A binder for this site on YbeY, an endoribonuclease from Bacillota, faced a mixed chemical problem. Greasy and aromatic side chains lay among acidic ones, spread over strands, helices and loops. Covering the nonpolar patches without stranding nearby charges called for the right shape as well as the right chemistry.

Target sequence: MEILIDNQNNLIKLDEKFEEQIQNAIKTSLEHLGYGLNYEISISIVNEEEIRKLNKEYRNNDSVTDVLSFPLFEREDIPEEGMLGDIVICVERVKEQAKDFNHSEERELIYLTVHSLLHLLGYDHIEEDDKLEMRTKEKEIMKKLGIFKNEKL

Starting minibinder, 64 residues long: QYIRRIFIHVALYALLKRHPEMRERWMELRAAGSSSLDAAETVFREAGESLDDALERVRATARQ

Folding the sequences together gives this model.
């Protein structure tokens, strides 16, 4: 398992302990969902302007969002190994949502990482049944990580 | 060293929208054991495009 983190301009504080927490969140998610661990995932930490431009250019949506993911596979086509996809996380939205939900920025970034990984694995929240399934998986994974709604990392 | 692998899937996502026929080719190369980078370079070359140019465009978009 290889997690490539692009934290240019040090937009977040990313020490070795926090990197291990991100890696553990992805590992726990993959295991919970019945996948192997031979995956590479990239995570880019960007500001609002950067994510808006990516969203406009590559998703045809001229707006800021908290996270973007770029899946290449339907769930049934997920390979056994290799690079799984790119995740882009907006630092300002992490900070705002952490404050709004009264928990740490680290906890919020872990949540967005888990959420985005589910998208890379072919989960979505367009149809109501799919939305319930995805939210259920998110809750189960966050519970396994010891991260509940009102807990800090 | 990680820079070339950052945003590969953004570039591929955009390529596959322009060249949907390359999806099967991408999957074939990965099943044959090509790395993500080598498979991406091959698919871009066969589509008549440059992976390095596509990655520069993504970075310019994200880092302006």
């Amino acid at each position: 398992m290889e997690i490539l983190i692009d934290n240019q301009n040090n937009l977040i504080k990313l020490d070795e302990k926090f990197e291990e927490q991100i890696q553990n969140a992805i590992k726990t998610s993959l295991e919970h969902l019945g996948y192997g661990l031979n995956y590479e995932i990239s995570i880019s930490i960007v500001n609002e302007e950067e994510i808006r431009k990516l969203n406009k250019e590559y998703r045809n949506n001229d707006s800021v969002t908290d996270v973007l993911s770029f899946p290449l596979f339907e769930r049934e086509d997920i390979p056994e190994e290799g690079m799984l996809g790119d995740i882009v996380i907006c630092v300002e939205r992490v900070k705002e949502q952490a404050k709004d939900f009264n928990h740490s920025e680290e906890r919020e970034l872990i949540y967005l990482t888990v959420h985005s990984l589910l998208h890379l694995l072919g989960y979505d929240h367009i149809e109501e049944d799919d939305k319930l399934e995805m939210r259920t998986k998110e809750k189960e994974i966050m519970k396994k990580l010891g991260i509940f709604k009102n807990e800090k990392l | 060293q990680y820079i070339r692998r950052i945003f590969i899937h953004v570039a591929l996502y955009a390529l596959l929208k322009r060249h949907p026929e390359m999806r099967e080719r991408w999957m074939e190369l990965r099943a044959a054991g090509s790395s993500s980078l080598d498979a991406a370079e091959t698919v871009f070359r066969e589509a008549g495009e440059s992976l390095d140019d596509a990655l520069e465009r993504v970075r310019a978009t994200a880092r302006q």

Nothing here was measured: every structure and outcome was computed. Each mutant was compared with its parent, the best design up to that point.

## R5L+F7Y

Predicted binding deteriorated after R5L+F7Y. In the parent, R5 in the binder's opening loop formed salt bridges with target E2 and E40, while F7 in helix 1 rested on target S44. Leucine removed a charge and tyrosine added a hydroxyl, but the mutant could not be placed reliably, so the cause stayed uncertain.

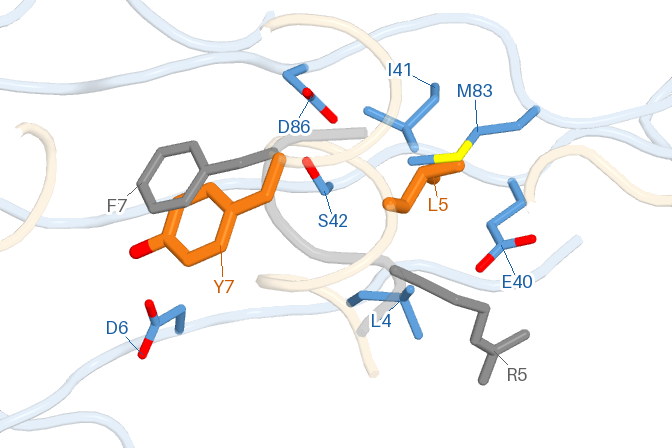
R5L+F7Y laid onto the parent's pose, with old side chains gray, new ones orange and target residues, including L4, E40 and D86, blue. Only one of the repeated predictions is pictured each time, with dashes for its possible hydrogen bonds; some don't hold up in repeat predictions, and the text doesn't count them.

## I3D+V10I

The computed verdict on I3D+V10I was a greatly improved binder, which became the parent. Binder position 3, in the opening loop, only grazed the target before and after. In helix 1, I10 kept valine's contacts with target Y58, F70 and D86, including a backbone hydrogen bond to D86.

Isoleucine's extra carbon may have filled this partly aromatic pocket better, though neither substitution was tested alone. Elsewhere, binder R30 gained a hydrogen bond to the backbone of target E81, and binder T61 reached target Y58.

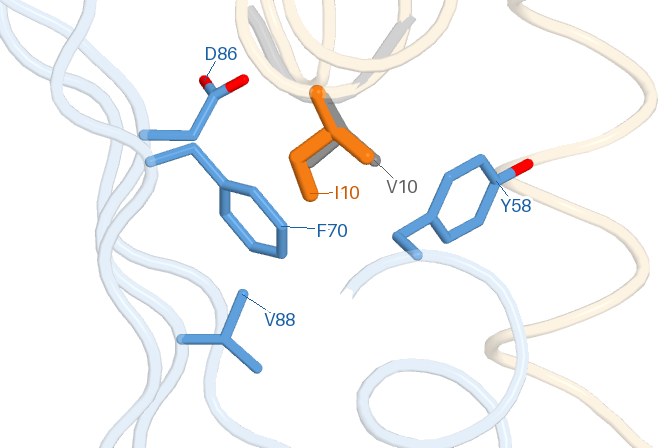
V10I among target Y58, F70, D86 and V88.

## R5D+Y13Q

R5D+Y13Q was predicted to come out far behind the parent. The binder's Y13, in helix 1, had hydrogen-bonded to target R59 and lain against F70 and L72. No trustworthy pose emerged for the mutant. Losing that ring could have hurt, as could putting an acid where binder R5 had paired with two target glutamates.

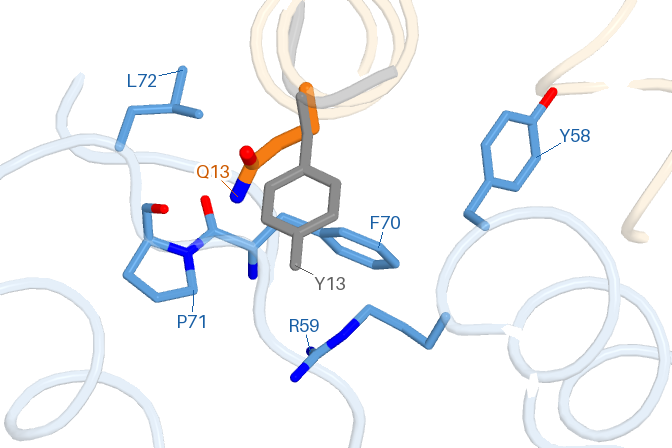
Y13Q laid onto the parent's pose, near target R59, F70 and L72.

## R5H+W26Y

The modelled outcome of R5H+W26Y was a large loss. Binder H5, probably uncharged, made a hydrogen bond to target E40 in place of arginine's salt bridges. In helix 2, W26 had covered target L72 and F73, whereas the smaller tyrosine only brushed M83. Binder Y13 also lost its hydrogen bond to target R59. New salt bridges from binder R63 apparently did not compensate.

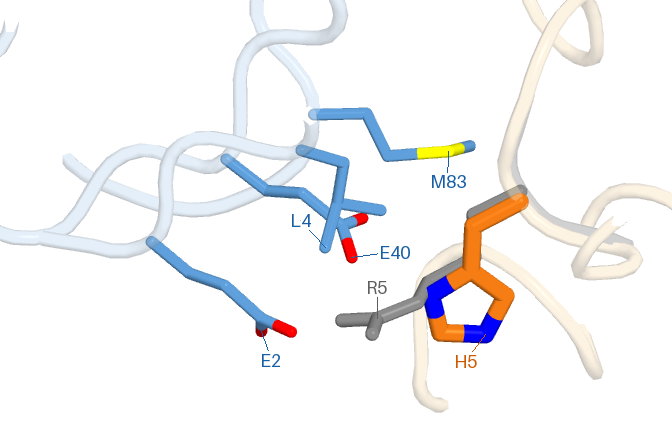
R5H beside target E2, L4, E40 and M83.

## L12Y+S36T

For L12Y+S36T, expected binding was much weaker than the parent's. Binder L12 in helix 1 had touched target L72, and S36 in helix 3 had hydrogen-bonded to the backbone of target M83. Both substitutions added bulk, so crowding was plausible, but there was no dependable pose to confirm it.

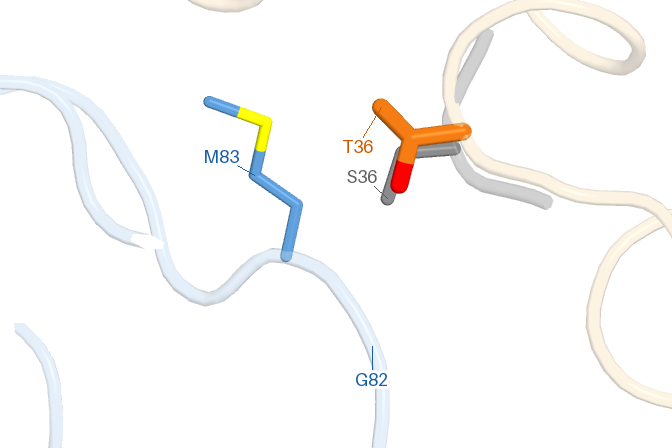
S36T beside target G82 and M83.

## A14I+S36D

Modelled binding deteriorated sharply after A14I+S36D. Binder I14, in helix 1, met target Y58 as alanine had. D36 preserved serine's hydrogen bond to target M83 but brought a negative charge near target E40. Binder Y13 also lost its hydrogen bond to target R59 and its contact with L72. Charge repulsion, extra bulk next to Y13, or both could have been responsible.

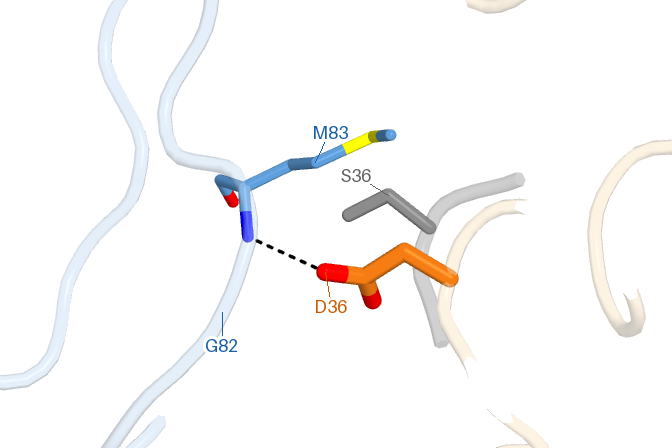
S36D next to target G82 and M83.

## R57V

The prediction for R57V was an impaired binder. This helix 4 position only skimmed target Y58 with either side chain, but nearby binder T61 lost its contact with that ring. Valine branches close to the backbone and suits helices poorly, so it may have unsettled this segment.

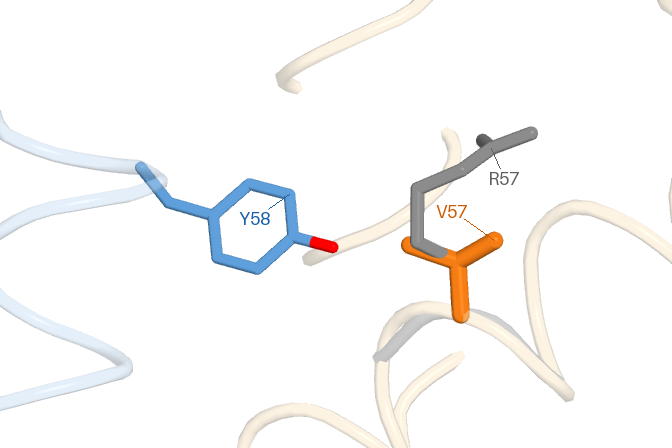
R57V near target Y58.

## Y13A+R30N

Y13A+R30N was expected to finish far behind the parent. Alanine removed the ring that had engaged target R59, F70 and L72, and asparagine shortened the helix 2 side chain that had reached the backbone of target E81.

The whole binder shifted. Its A13 ended up loosely against the target strands, its N30 hydrogen-bonded to target D6, and its F7 left target S44 and D86. Either original residue may have helped hold the binder in register.

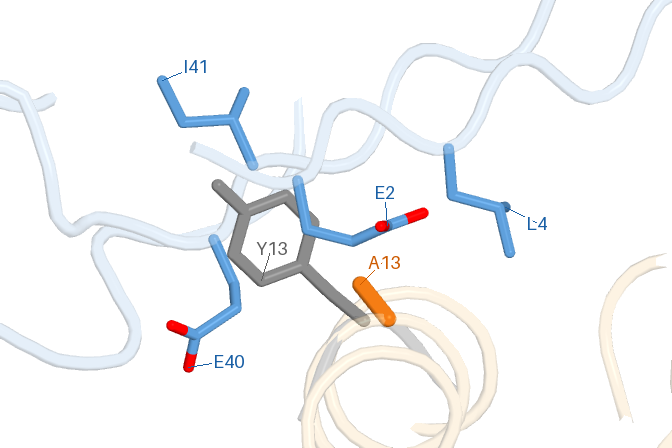
Y13A with the parent laid onto the mutant's pose, near target E2, L4, E40 and I41.

## H9G

The computed outcome of H9G was an improvement, and it was carried forward. This helix 1 histidine had pressed against target L72, M83, L84 and G85, whereas glycine kept only the backbone hydrogen bond to D86.

Its neighbours rearranged. Binder I8 regained an earlier contact with target M83 but lost its backbone bond to D86, binder Y13 traded target L72 for P71, and binder F7 left target S44. Glycine usually destabilizes helices, so the gain suggested that a large side chain had been crowded here.

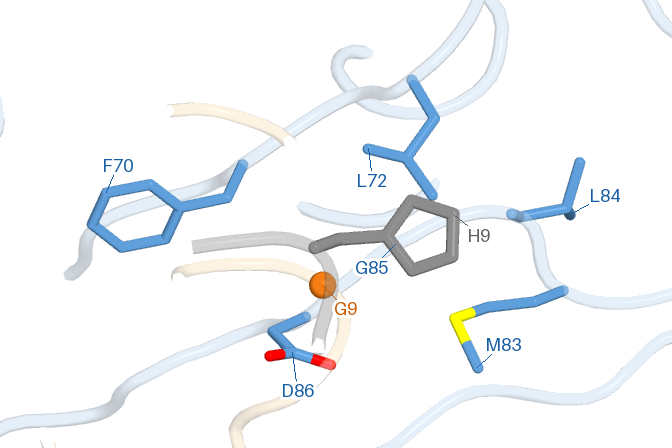
H9G facing target F70, L72 and M83 through D86.

## I10R+M27F

With I10R+M27F, predicted binding was far weaker than the parent's. In helix 2, F27 kept methionine's contacts with target F73 and D77. Binder R10 added a salt bridge to target D86 and a hydrogen bond to S44, yet binder Y13, V58 and T61 all lost packing contacts. Fitting a long, charged side chain beside target Y58 and F70 may have cost more than the new bonds returned, although F27 could have contributed.

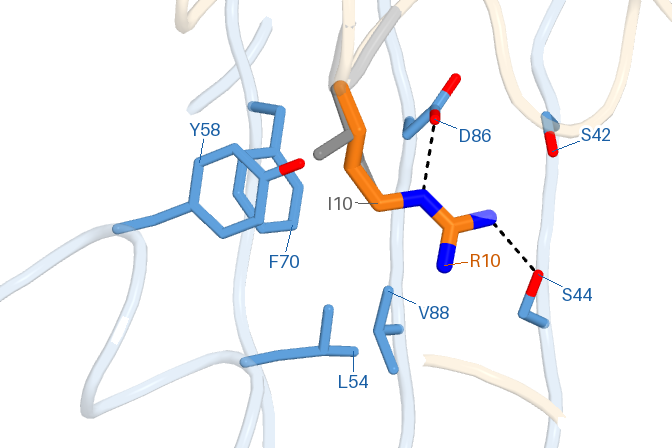
I10R among target S44, Y58, F70 and D86.

## R57A

Computed binding remained comparable after R57A, and the parent was retained. In this background, binder R57 formed a salt bridge with target E57, while alanine merely grazed Y58. The bridge seemed to be worth little, and the contrast with valine fitted alanine's greater ease in a helix.

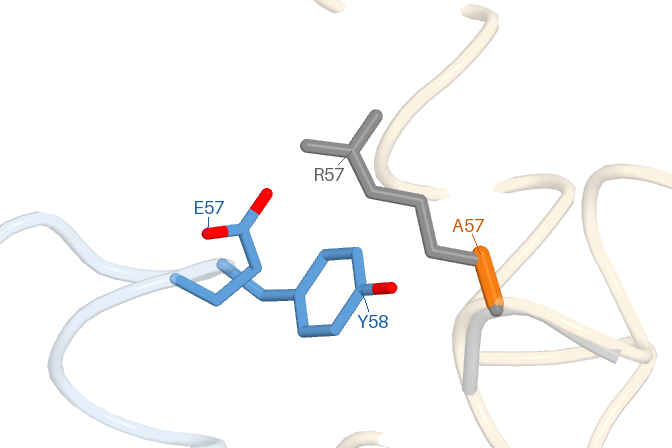
R57A beside target E57 and Y58.

## I8L+T61L

The modelled verdict on I8L+T61L was an improved binder, and it became the parent. In helix 1, L8 sat on target M83 as isoleucine had. In helix 4, L61 kept threonine's contacts with target K53, L54 and Y58 and extended to E57. Leucine favors helices and could cover more of the target helix than threonine, but the credit could not be divided between the substitutions.

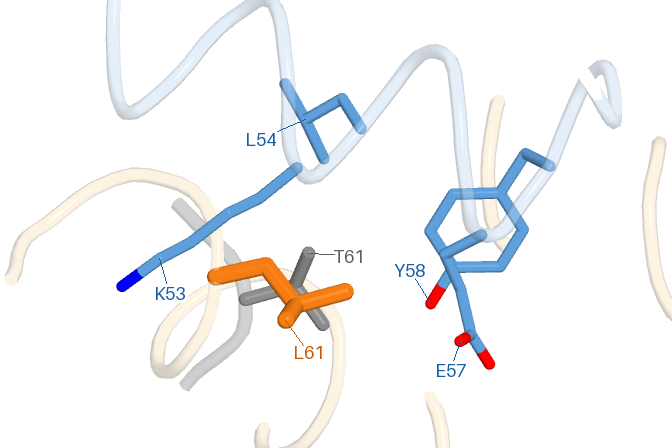
T61L against target K53, L54, E57 and Y58.

## R57A alongside L61

Tried on this new parent, R57A was predicted to come out level with it and was not kept. The binder again exchanged a salt bridge to target E57 for a faint touch on Y58. Exposed ion pairs often add little because water competes for both partners, which may have applied here.

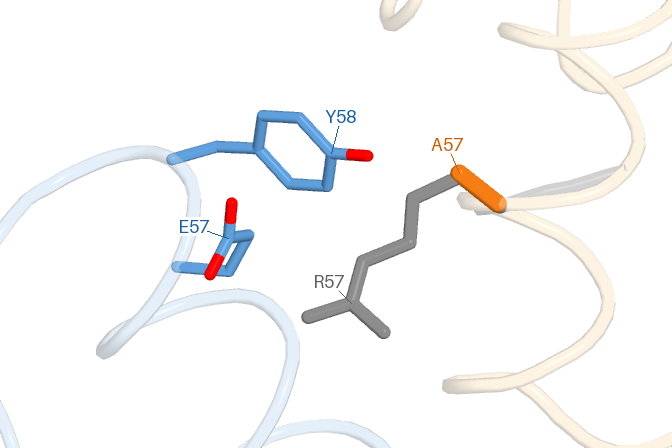
R57A with target E57 and Y58.

## R5Q+Q64N

R5Q+Q64N brought essentially no change in computed binding, so the parent stayed. Binder Q5 still leaned on target L4 but lost the salt bridge to E2. At the binder's tail, a hydrogen bond to target K53 gave way to a backbone hydrogen bond with E50. Binder R30 and S36 also swapped target backbone partners for E40. The charge at position 5 looked dispensable in this background, unless the other changes offset its loss.

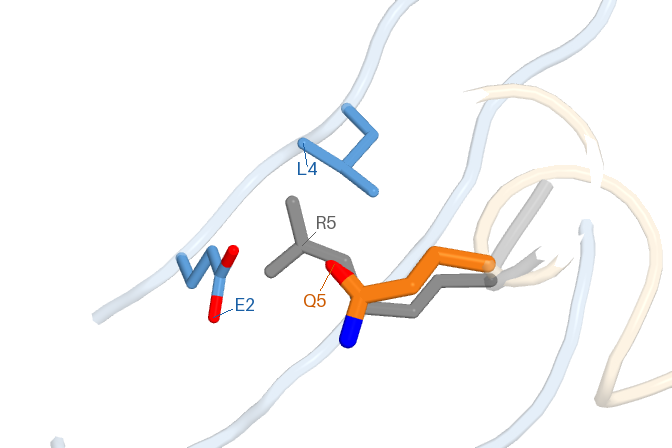
R5Q beside target E2 and L4.

## G9Y

For G9Y, binding was expected to be weaker than the parent's. The tyrosine spread across target L72 and M83 through D86, adding a hydrogen bond to the M83 backbone. Binder Y13 switched back from target P71 to L72, and binder R63 lost its packing against target Q8. Like histidine, tyrosine touched more of the target than glycine yet ranked lower, perhaps because a ring here kept helix 1 from seating comfortably.

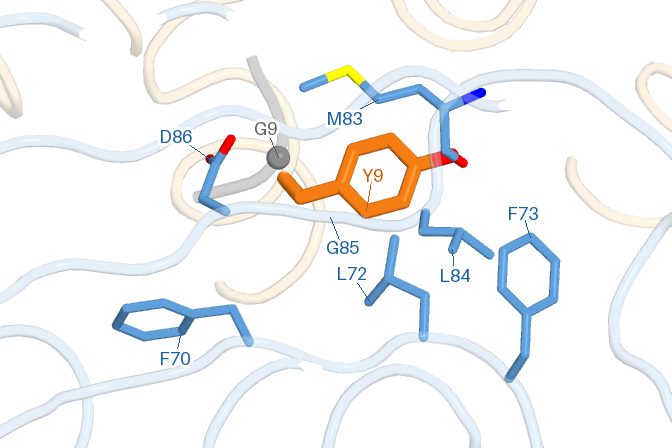
G9Y facing target L72, F73 and M83 through D86.

## A14Y+L61R

Predicted binding deteriorated after A14Y+L61R. Beyond alanine's contact with target Y58, binder Y14 reached F70 and hydrogen-bonded to R59 and the Y58 backbone. Binder R61 gained a salt bridge to target E57 but gave up Y58. Meanwhile, binder Y13 and W26 lost their packing against target R59 and F73, respectively. The added polar bonds apparently did not repay the disturbed packing, though neither substitution could be blamed alone.

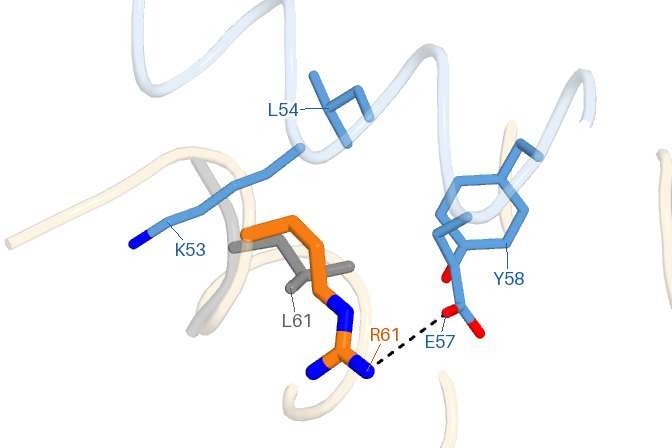
L61R against target K53, L54, E57 and Y58.

## What the target wanted

The best design overall was the I8L+T61L mutant, which carried I3D+I8L+H9G+V10I+T61L relative to the start. It was predicted to bind far better than the starting design, with a confidently modelled interface.

Final sequence: QYDRRIFLGIALYALLKRHPEMRERWMELRAAGSSSLDAAETVFREAGESLDDALERVRALARQ

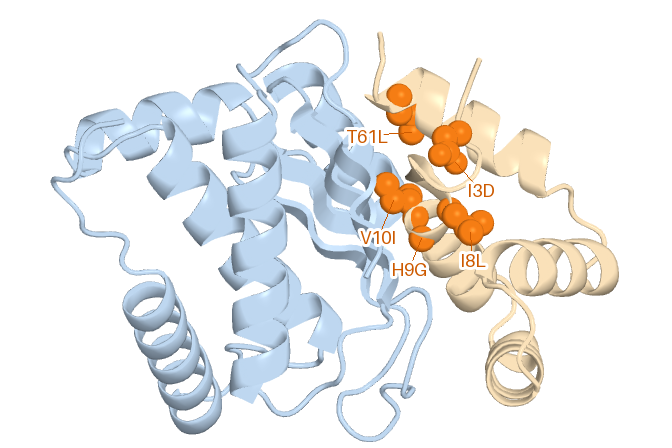
The final complex, with the target pale blue, the binder pale orange and side chains that differ from the start as orange spheres.

The predictions favored an interface centred on binder helix 1. Glycine at position 9 was the only gain traced to a single substitution. Beside it, isoleucine at 10 met target Y58 and F70, and both positions made backbone hydrogen bonds to target D86. The favored helix also had leucines at 8 and 12, a small alanine at 14, and a tyrosine at 13 that both packed against and hydrogen-bonded to target R59.

Around that centre, the best model placed nonpolar binder W26 and M27 on target F73, and binder L61 along the target helix. Binder R23, R30 and the small, neutral S36 hydrogen-bonded to target loop backbone.

The predictions argued against rings at binder position 9 and valine at 57. Less certainly, since these substitutions came in pairs, they disfavored charge at 10, 36 or 61, added bulk at 12 or 14, and smaller side chains at 13 or 26. Overall, they rewarded uncrowded nonpolar packing and backbone hydrogen bonds more consistently than extra salt bridges.